# Side-chain edits in a minibinder directed at CheW

The target is the bacterial purine-binding chemotaxis protein CheW.

Target sequence: MSITAFKARSAVGKGNRDLLFVSFKLGEDDYGVEVADVHGIYHGLPIIPNPDAPSFIEGDVQLAGRRIPVVNLRRFAGMADPAKESGTRWILMVNNSSGPVGLEVDRVIEVLRLTPQNLQDPDEHRKSPVHDYVVAVASHNGQSMFLPDISRLVNDAIP

Starting binder sequence: SELIEKAMEVIKEKYEEEIKEIKDPEEFKKELEKLKNEFFKRLEKNGIDLSEYSEEQLKDALLLMKFVLYKKFFEQQQ

Backbone model:
């Protein structure tokens, strides 16, 4: 998705909709995912390890009779992943064509309303660990926030 | 937890009684701000002792409220 796609989405609804993002922390940086792509937000949800999965798959959660895979986003991004207590993790549940997928992140921060004027193209000189997925950068209250193409990221993590 | 269960009850009640029929985004924003200012008072009215919870737990409940109501409003705009 691009800044142009975000601007088109903002213009589709009656009265020009705000762009809505869930912001989250990963390492030193803030990230955003559109609310429309987020199925749920969980904190402290137990993850059942899956030793047969790639190292960036933390395991599975059981919700509403479904077994949902969880991507450890730090490991997927090639970042250091300090040991953490079980059940203390933040999970963003995002939609995917094959069913929901959990993204384990450091912390969910806030729900933000942004306008297209808050969005800029990514700066080639300031790269996130998932730079290849970043399609825009938002500014809000003096903070920069990377906006990754979540669909592409999830499809690459859960082929 | 009991905090999250009661938060969801407050959120459901606000949505069903006051937000469900709203089509105007500005009216929605106004109602959301009203709930943000009343949220913890409504939790207390429904039996939550706020002193039993950390500041972070209370912030998490507020985050949940904002997410759920924005999600519901966005979905009815589709």
């Amino acid at each position: 998705m691009s800044i142009t796609a975000f601007k088109a989405r903002s213009a589709v609804g009656k009265g020009n909709r705000d762009l809505l993002f869930v912001s989250f922390k990963l390492g030193e940086d803030d990230y955003g995912v559109e609310v429309a792509d987020v199925h749920g937000i969980y904190h402290g949800l137990p993850i059942i390890p899956n030793p047969d999965a790639p190292s960036f798959i933390e395991g599975d959660v059981q919700l509403a009779g479904r077994r949902i895979p969880v991507v450890n986003l730090r490991r997927f991004a090639g970042m250091a992943d300090p040991a953490k207590e079980s059940g203390t993790r933040w999970i963003l549940m995002v939609n995917n064509s094959s069913g929901p997928v959990g993204l384990e992140v450091d912390r969910v921060i806030e729900v933000l309303r942004l306008t297209p004027q808050n969005l800029q193209d990514p700066d080639e000189h300031r790269k996130s660990p998932v730079h290849d997925y970043v399609v825009a950068v938002a500014s809000h209250n003096g903070q920069s926030m990377f906006l990754p193409d979540i669909s592409r990221l999830v499809n690459d993590a859960i082929p | 937890s009991e905090l999250i269960e009661k938060a969801m009850e407050v959120i459901k009640e606000k949505y069903e009684e006051e937000i469900k029929e709203i089509k105007d985004p500005e009216e929605f924003k106004k109602e959301l701000e009203k709930l943000k200012n009343e949220f913890f008072k409504r939790l207390e009215k429904n039996g939550i002792d706020l002193s039993e919870y950390s500041e972070e737990q209370l912030k998490d409940a507020l985050l949940l409220m904002k997410f759920v109501l924005y999600k519901k409003f966005f979905e009815q705009q589709q």

All structures and binding effects described here are computed, and none has been measured.

## 1. Leu50Ile and Asp60Glu

The first round combines Leu50Ile, in a binder loop, with Asp60Glu, in its third helix. The starting design cannot be placed reliably on the target, so neither old residue has known contacts. The variant is predicted to bind better and becomes the template, the design on which further edits are made.

Glu60 hydrogen-bonds to the target's His43 and rests against both that residue and Trp90, while Ile50 makes no lasting contact. Glutamate's longer reach may help, but the two edits cannot be credited separately.

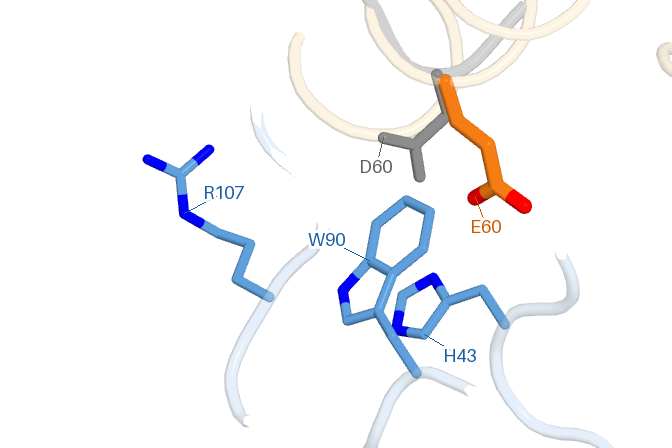
Asp60Glu with the target's His43, Trp90 and Arg107, showing the old side chain in gray, the new one in orange and target residues in blue. Dashes in these pictures mark polar contacts in a single prediction; a bond that most other predictions lack is treated as absent in the text.

## 2. Phe74Glu

Phe74, late in the binder's third helix, lies against the target's Ala36. Where Phe74Glu is made, predicted affinity slips, and the template is retained.

The variant has no well-defined position on the target. Losing a nonpolar contact may contribute, although the contacts alone do not establish the cause.

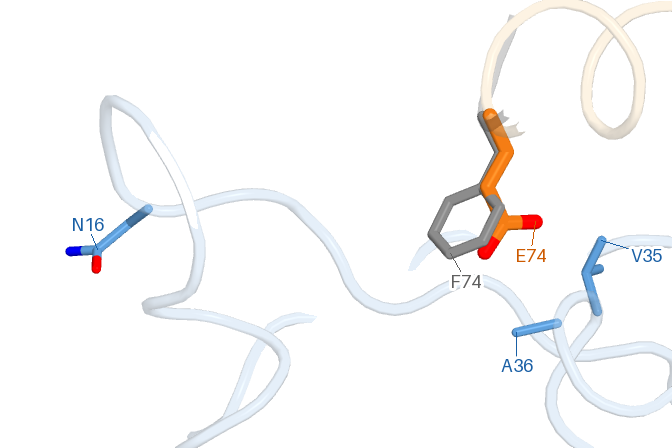
Phe74Glu with the target's Asn16, Val35 and Ala36.

## 3. Glu56His and Gln78Arg

This round pairs Glu56His, early in the third helix, with Gln78Arg, at the binder's C-terminus. Neither old residue touches the target consistently. The likely result is much worse binding, and both edits are dropped.

No dependable binding mode emerges. The edits make the binder more positive, but no lost side-chain contact explains the decline.

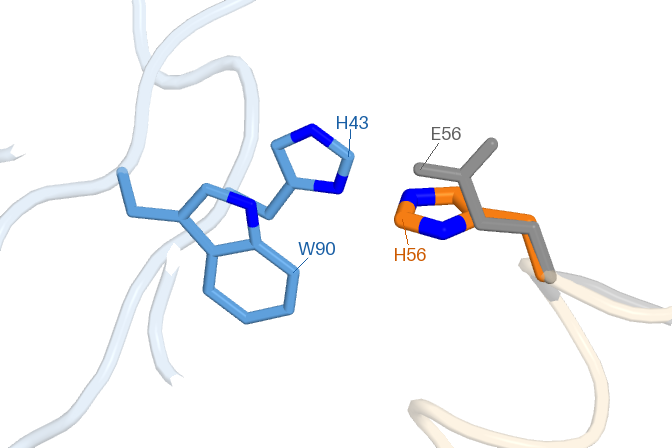
Glu56His with the target's His43 and Trp90, the variant superimposed on the template's pose.

## 4. Phe67Tyr

Phe67, midway along the binder's third helix, sits against a nonpolar patch formed by the target's Val22, Val35, Val38, Gly40 and Ile41. With Phe67Tyr, predicted binding suffers badly, and the template stands.

The modelled complex becomes uncertain. Tyrosine adds only a hydroxyl, but this patch probably offers it little room and no partner to compensate for leaving water.

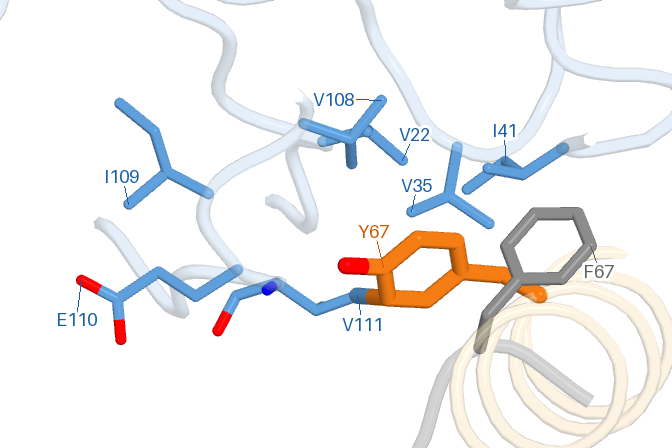
Phe67Tyr with the target's Val22, Val35, Ile41 and Val108 through Val111.

## 5. Glu60Ser

Glu60Ser shortens the binder side chain that hydrogen-bonds to the target's His43 and leans on His43 and Trp90. Predicted binding is roughly preserved, and the template keeps Glu60.

Ser60 still touches Trp90, and the binder's Glu56 takes over the hydrogen bond to His43. Elsewhere, the binder's Lys66 and Lys71 lose bonds to the backbone of the target's Val111 and Ala36, respectively, and its Phe67 leaves Val22. The hydrogen bond from position 60 thus appears replaceable.

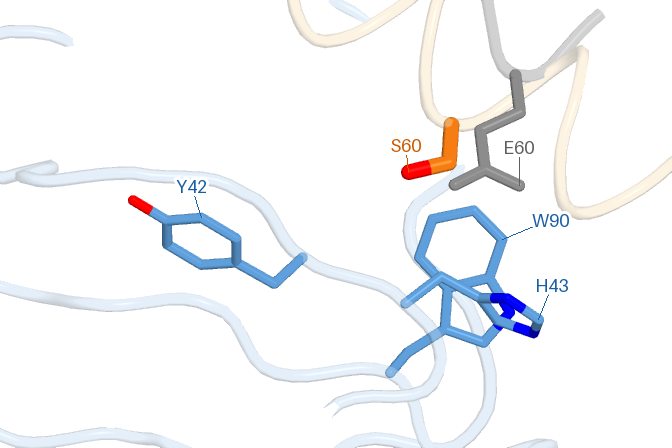
Glu60Ser with the target's Tyr42, His43 and Trp90.

## 6. Lys66Tyr

The binder's Lys66, also in the third helix, forms a salt bridge with the target's Glu110, lies along Val111 and hydrogen-bonds to its backbone. The Lys66Tyr variant probably binds far worse and is set aside.

Its placement is unresolved. Lysine offers a flexible hydrocarbon stem ending in a positive charge, whereas a rigid, neutral tyrosine cannot form the salt bridge, which plausibly explains the loss.

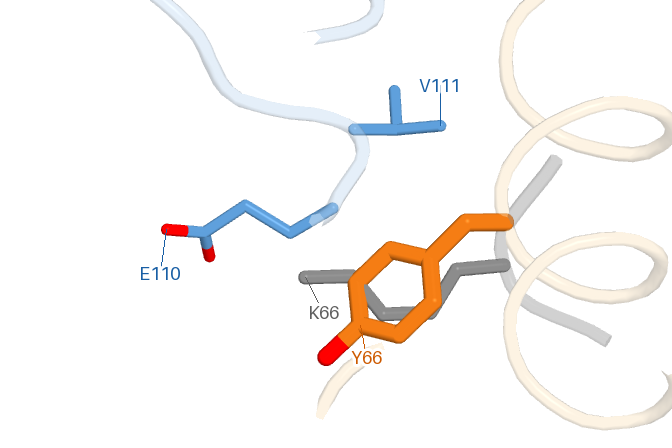
Lys66Tyr with the target's Glu110 and Val111.

## 7. Glu56Thr and Lys66His

Glu56Thr alters a binder residue without stable target contacts, while Lys66His replaces the partner of the target's Glu110 and Val111. Where both are made, predicted affinity falls steeply, and the template is unchanged.

The variant finds no settled position. Histidine is shorter than lysine and mostly uncharged at neutral pH, so the result agrees with a need for positive charge near Glu110. A contribution from Thr56 cannot be excluded.

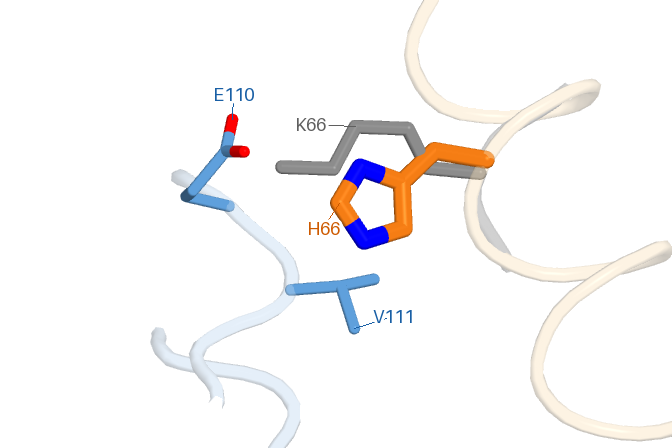
Lys66His with the target's Glu110 and Val111, the variant superimposed on the template's pose.

## 8. Leu63Asn and Lys71Gln

Both Leu63Asn and Lys71Gln lie in the binder's third helix. Leu63 nestles against the target's Trp90, Val108 and Glu110, and Lys71 donates hydrogen bonds to the backbone of Val35, Ala36 and Val38. Much weaker binding is expected for the pair, and neither edit is kept.

The binder can no longer be positioned with confidence. Asparagine brings a polar amide to a largely nonpolar contact, and glutamine lacks lysine's reach and charge. Either could be responsible.

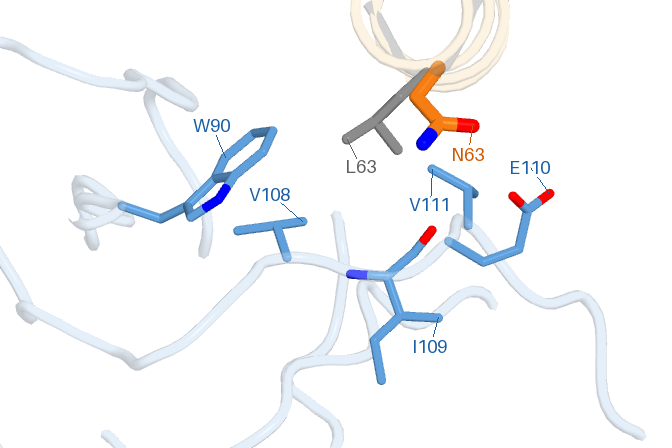
Leu63Asn with the target's Trp90 and Val108 through Val111, the variant superimposed on the template's pose.

## 9. Lys29Gly and Phe67Ile

Lys29Gly removes a side chain from the binder's second helix that forms a salt bridge with the target's Asp18 and lies against the like-charged Arg113. Phe67Ile changes the binder residue covering the target's Val22, Val35, Val38, Gly40 and Ile41. Modelled binding suffers severely, so the template remains.

No reliable complex is obtained. Glycine forfeits the salt bridge and may loosen the helix, while isoleucine, branched close to its backbone, may fit the patch poorly. These effects cannot be separated.

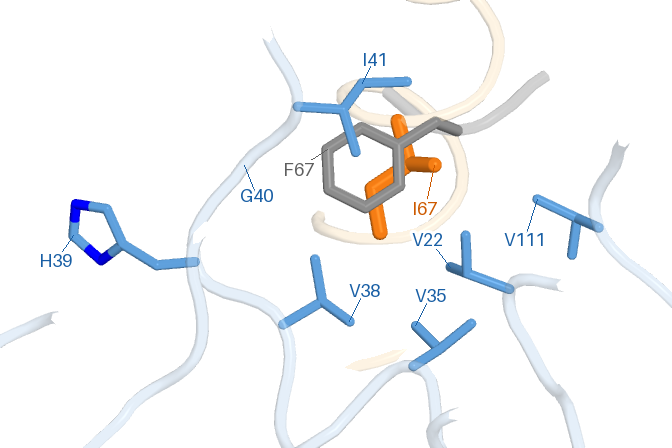
Phe67Ile with the target's Val22, Val35, Val38 through Ile41, and Val111.

## 10. Glu60Ala

Glu60Ala trims to a methyl group the binder residue that hydrogen-bonds to the target's His43 and contacts Trp90. Predicted binding is greatly improved, and this variant becomes the template.

Ala60 touches both His43 and Trp90 without the hydrogen bond. The binder's Glu56 now rests on the same rings, and Ile4, in its first helix, reaches the target's Tyr42. The gain comes although the binder's Lys66 and Lys71 lose backbone bonds to the target's Val111 and Val35, respectively, and Phe67 parts from Val22.

A small side chain probably lets the helix settle against the aromatic rings. Size cannot be the whole explanation, since serine only matched glutamate. Alanine is also nonpolar and favors a helix more strongly than serine does.

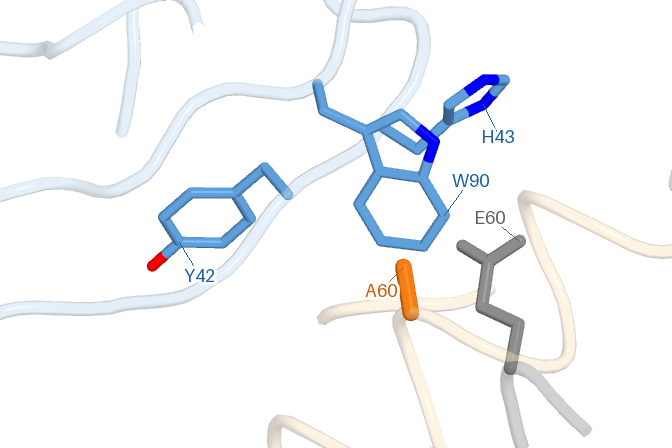
Glu60Ala with the target's Tyr42, His43 and Trp90.

## 11. Ala60Ser and Lys71Tyr

This round combines Ala60Ser with Lys71Tyr. The binder's Ala60 contacts the target's His43 and Trp90, while its Lys71 lies on Val35 and hydrogen-bonds to the backbone of Val38. The variant is predicted to bind far worse and is discarded.

Its binding mode is uncertain. Tyrosine may be unable to reproduce lysine's backbone bond, but rounds 5 and 10 already suggest that serine is inferior to alanine at position 60. The loss therefore cannot be assigned to Tyr71 alone.

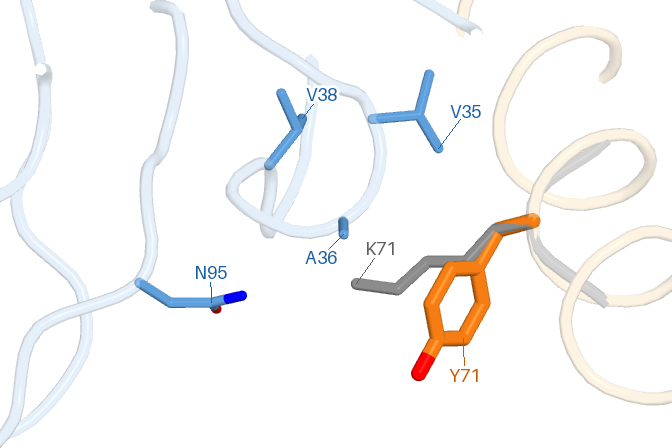
Lys71Tyr with the target's Val35, Ala36, Val38 and Asn95, the variant superimposed on the template's pose.

## 12. Tyr70Ile

Tyr70, in the binder's third helix, spans the target's Leu20, Val111 and Arg113. Where Tyr70Ile is made, computed affinity drops sharply, and the template keeps its tyrosine.

Ile70 retains Leu20 and Val111 but no longer reaches Arg113. The binder's Glu56 gains a hydrogen bond to the target's His43 while leaving Trp90, and its Lys66 loses contact with Val111. Nonpolar character alone seems insufficient at position 70, perhaps because a long, flat side chain is needed to meet the arginine.

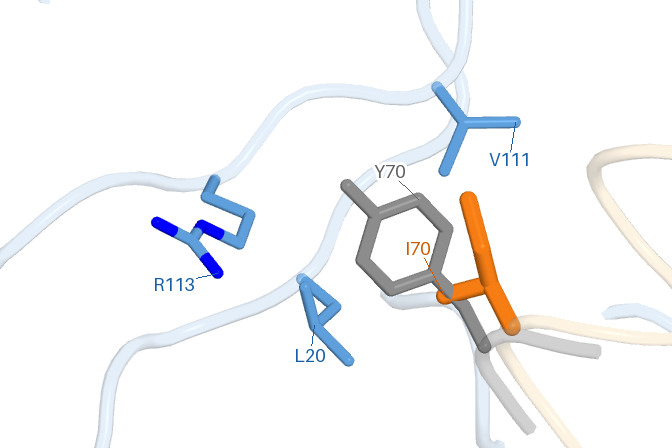
Tyr70Ile with the target's Leu20, Val111 and Arg113.

## 13. Tyr70Phe

Tyr70Phe removes only the hydroxyl from the binder ring that lies across the target's Leu20, Val111 and Arg113. The prediction is for much worse binding, and the edit is not adopted.

The binder shifts on the target, leaving Phe70 merely grazing His43 and Trp90. The binder's Glu56 and Lys59 lose the target's Trp90, and its Leu63 loses Glu110. The hydroxyl apparently helps to fix the binding mode, although no hydrogen bond from Tyr70 is seen that would explain why.

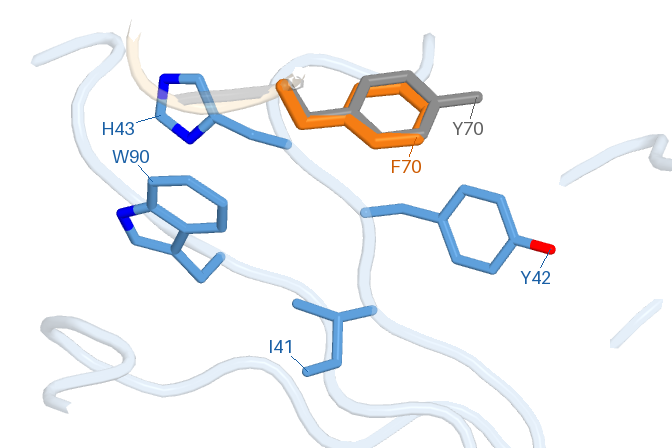
Tyr70Phe with the target's Ile41, Tyr42, His43 and Trp90, the template binder superimposed on the new pose.

## 14. Phe67Leu

In the current template, the binder's Phe67 covers the target's Val35, Val38, His39, Gly40 and Ile41. With Phe67Leu, predicted binding improves, and the variant becomes the template.

Leu67 keeps these contacts except for His39. The binder's Lys59 gains a hydrogen bond to the backbone of the target's Ile109, and its Leu63 now touches that residue too. A smaller nonpolar side chain may seat the helix more closely, consistent with the poor result for tyrosine. Isoleucine is as small as leucine, but it branches differently and was tried only alongside Lys29Gly.

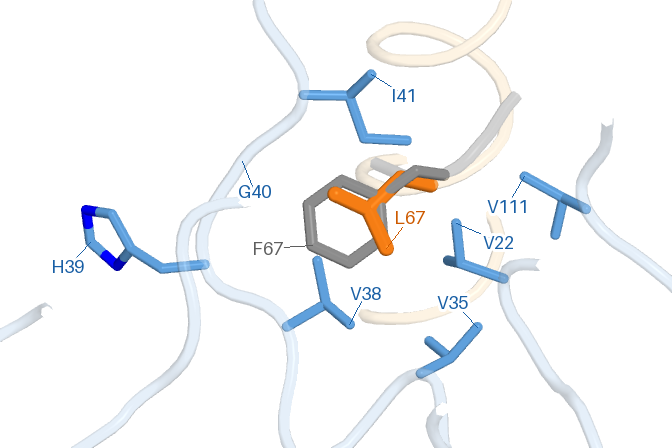
Phe67Leu with the target's Val22, Val35, Val38 through Ile41, and Val111.

## 15. Phe74Asp

The binder's Phe74 now rests on the target's Leu20. Under Phe74Asp, predicted binding is essentially preserved, and the template keeps phenylalanine.

Asp74 only brushes Leu20, and the binder's Lys29 no longer brings its charge close to the target's Arg113. Relief of that repulsion might offset the lost packing. Glutamate here lowered predicted binding in round 2, but on a different template, so the contrast may reflect either the side chain or its surroundings.

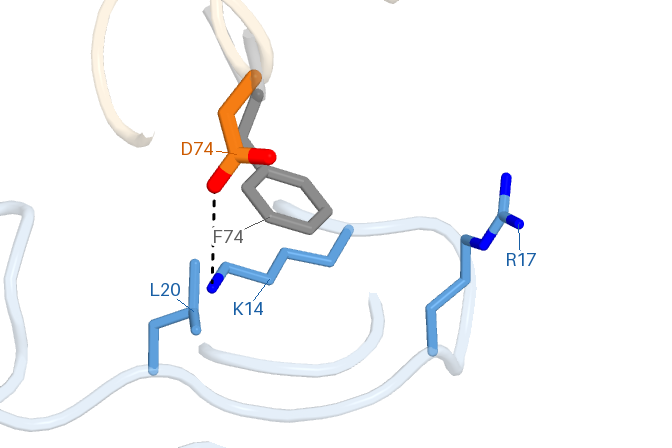
Phe74Asp with the target's Lys14, Arg17 and Leu20.

## 16. Tyr70Arg

Tyr70Arg replaces the binder ring that contacts the target's Leu20, Val111 and Arg113. This variant probably binds far worse and is not carried forward.

No trustworthy placement is found. Arginine would set a positive charge beside Arg113 and offer less nonpolar surface to Leu20 and Val111. Together with the isoleucine and phenylalanine variants, this suggests that the site depends on both tyrosine's ring and its hydroxyl.

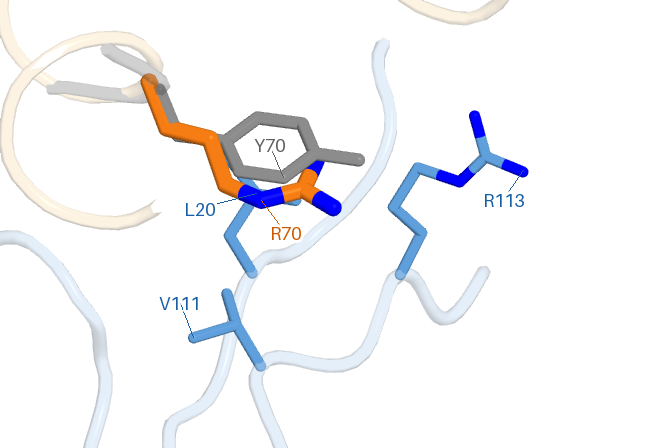
Tyr70Arg with the target's Leu20, Val111 and Arg113, the variant superimposed on the template's pose.

## What the predictions favor

The best design is the template from round 14, which differs from the start by Leu50Ile, Asp60Ala and Phe67Leu. It is predicted to bind far better than the starting design, with a confidently modelled interface.

Final binder sequence: SELIEKAMEVIKEKYEEEIKEIKDPEEFKKELEKLKNEFFKRLEKNGIDISEYSEEQLKAALLLMKLVLYKKFFEQQQ

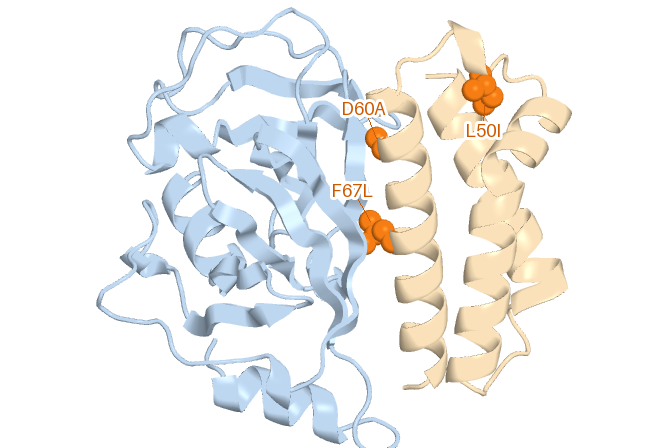
The final complex, with the target in pale blue, the binder in pale orange and side chains that differ from the start as orange spheres.

The predictions favor a binder that lays one helix, here the third, across the target's strands. Position 60 does best with a small nonpolar residue, alanine, against the target's Tyr42, His43 and Trp90. Position 67 favors leucine on the target's Val35, Val38, Gly40 and Ile41, flanked by the binder's Leu63 and Leu64. Position 70 prefers tyrosine, across the target's Leu20, Val111 and Arg113, to every alternative tried.

Binder lysines supply the polar anchors: Lys66 pairs with the target's Glu110, while Lys59 and Lys71 bond to the backbone of Ile109 and Val38, respectively. The evidence is strongest for Lys66, since Lys71, like Leu63, was edited only in combination and Lys59 not at all. The binder's Ile4, Lys29, Glu56 and Phe74 add further contacts, and the last of these appears dispensable in the final design.

The predictions argue against polar residues at binder position 60, a hydroxyl-bearing ring at 67, loss of the positive charge at 66, and replacement of Tyr70, even by phenylalanine.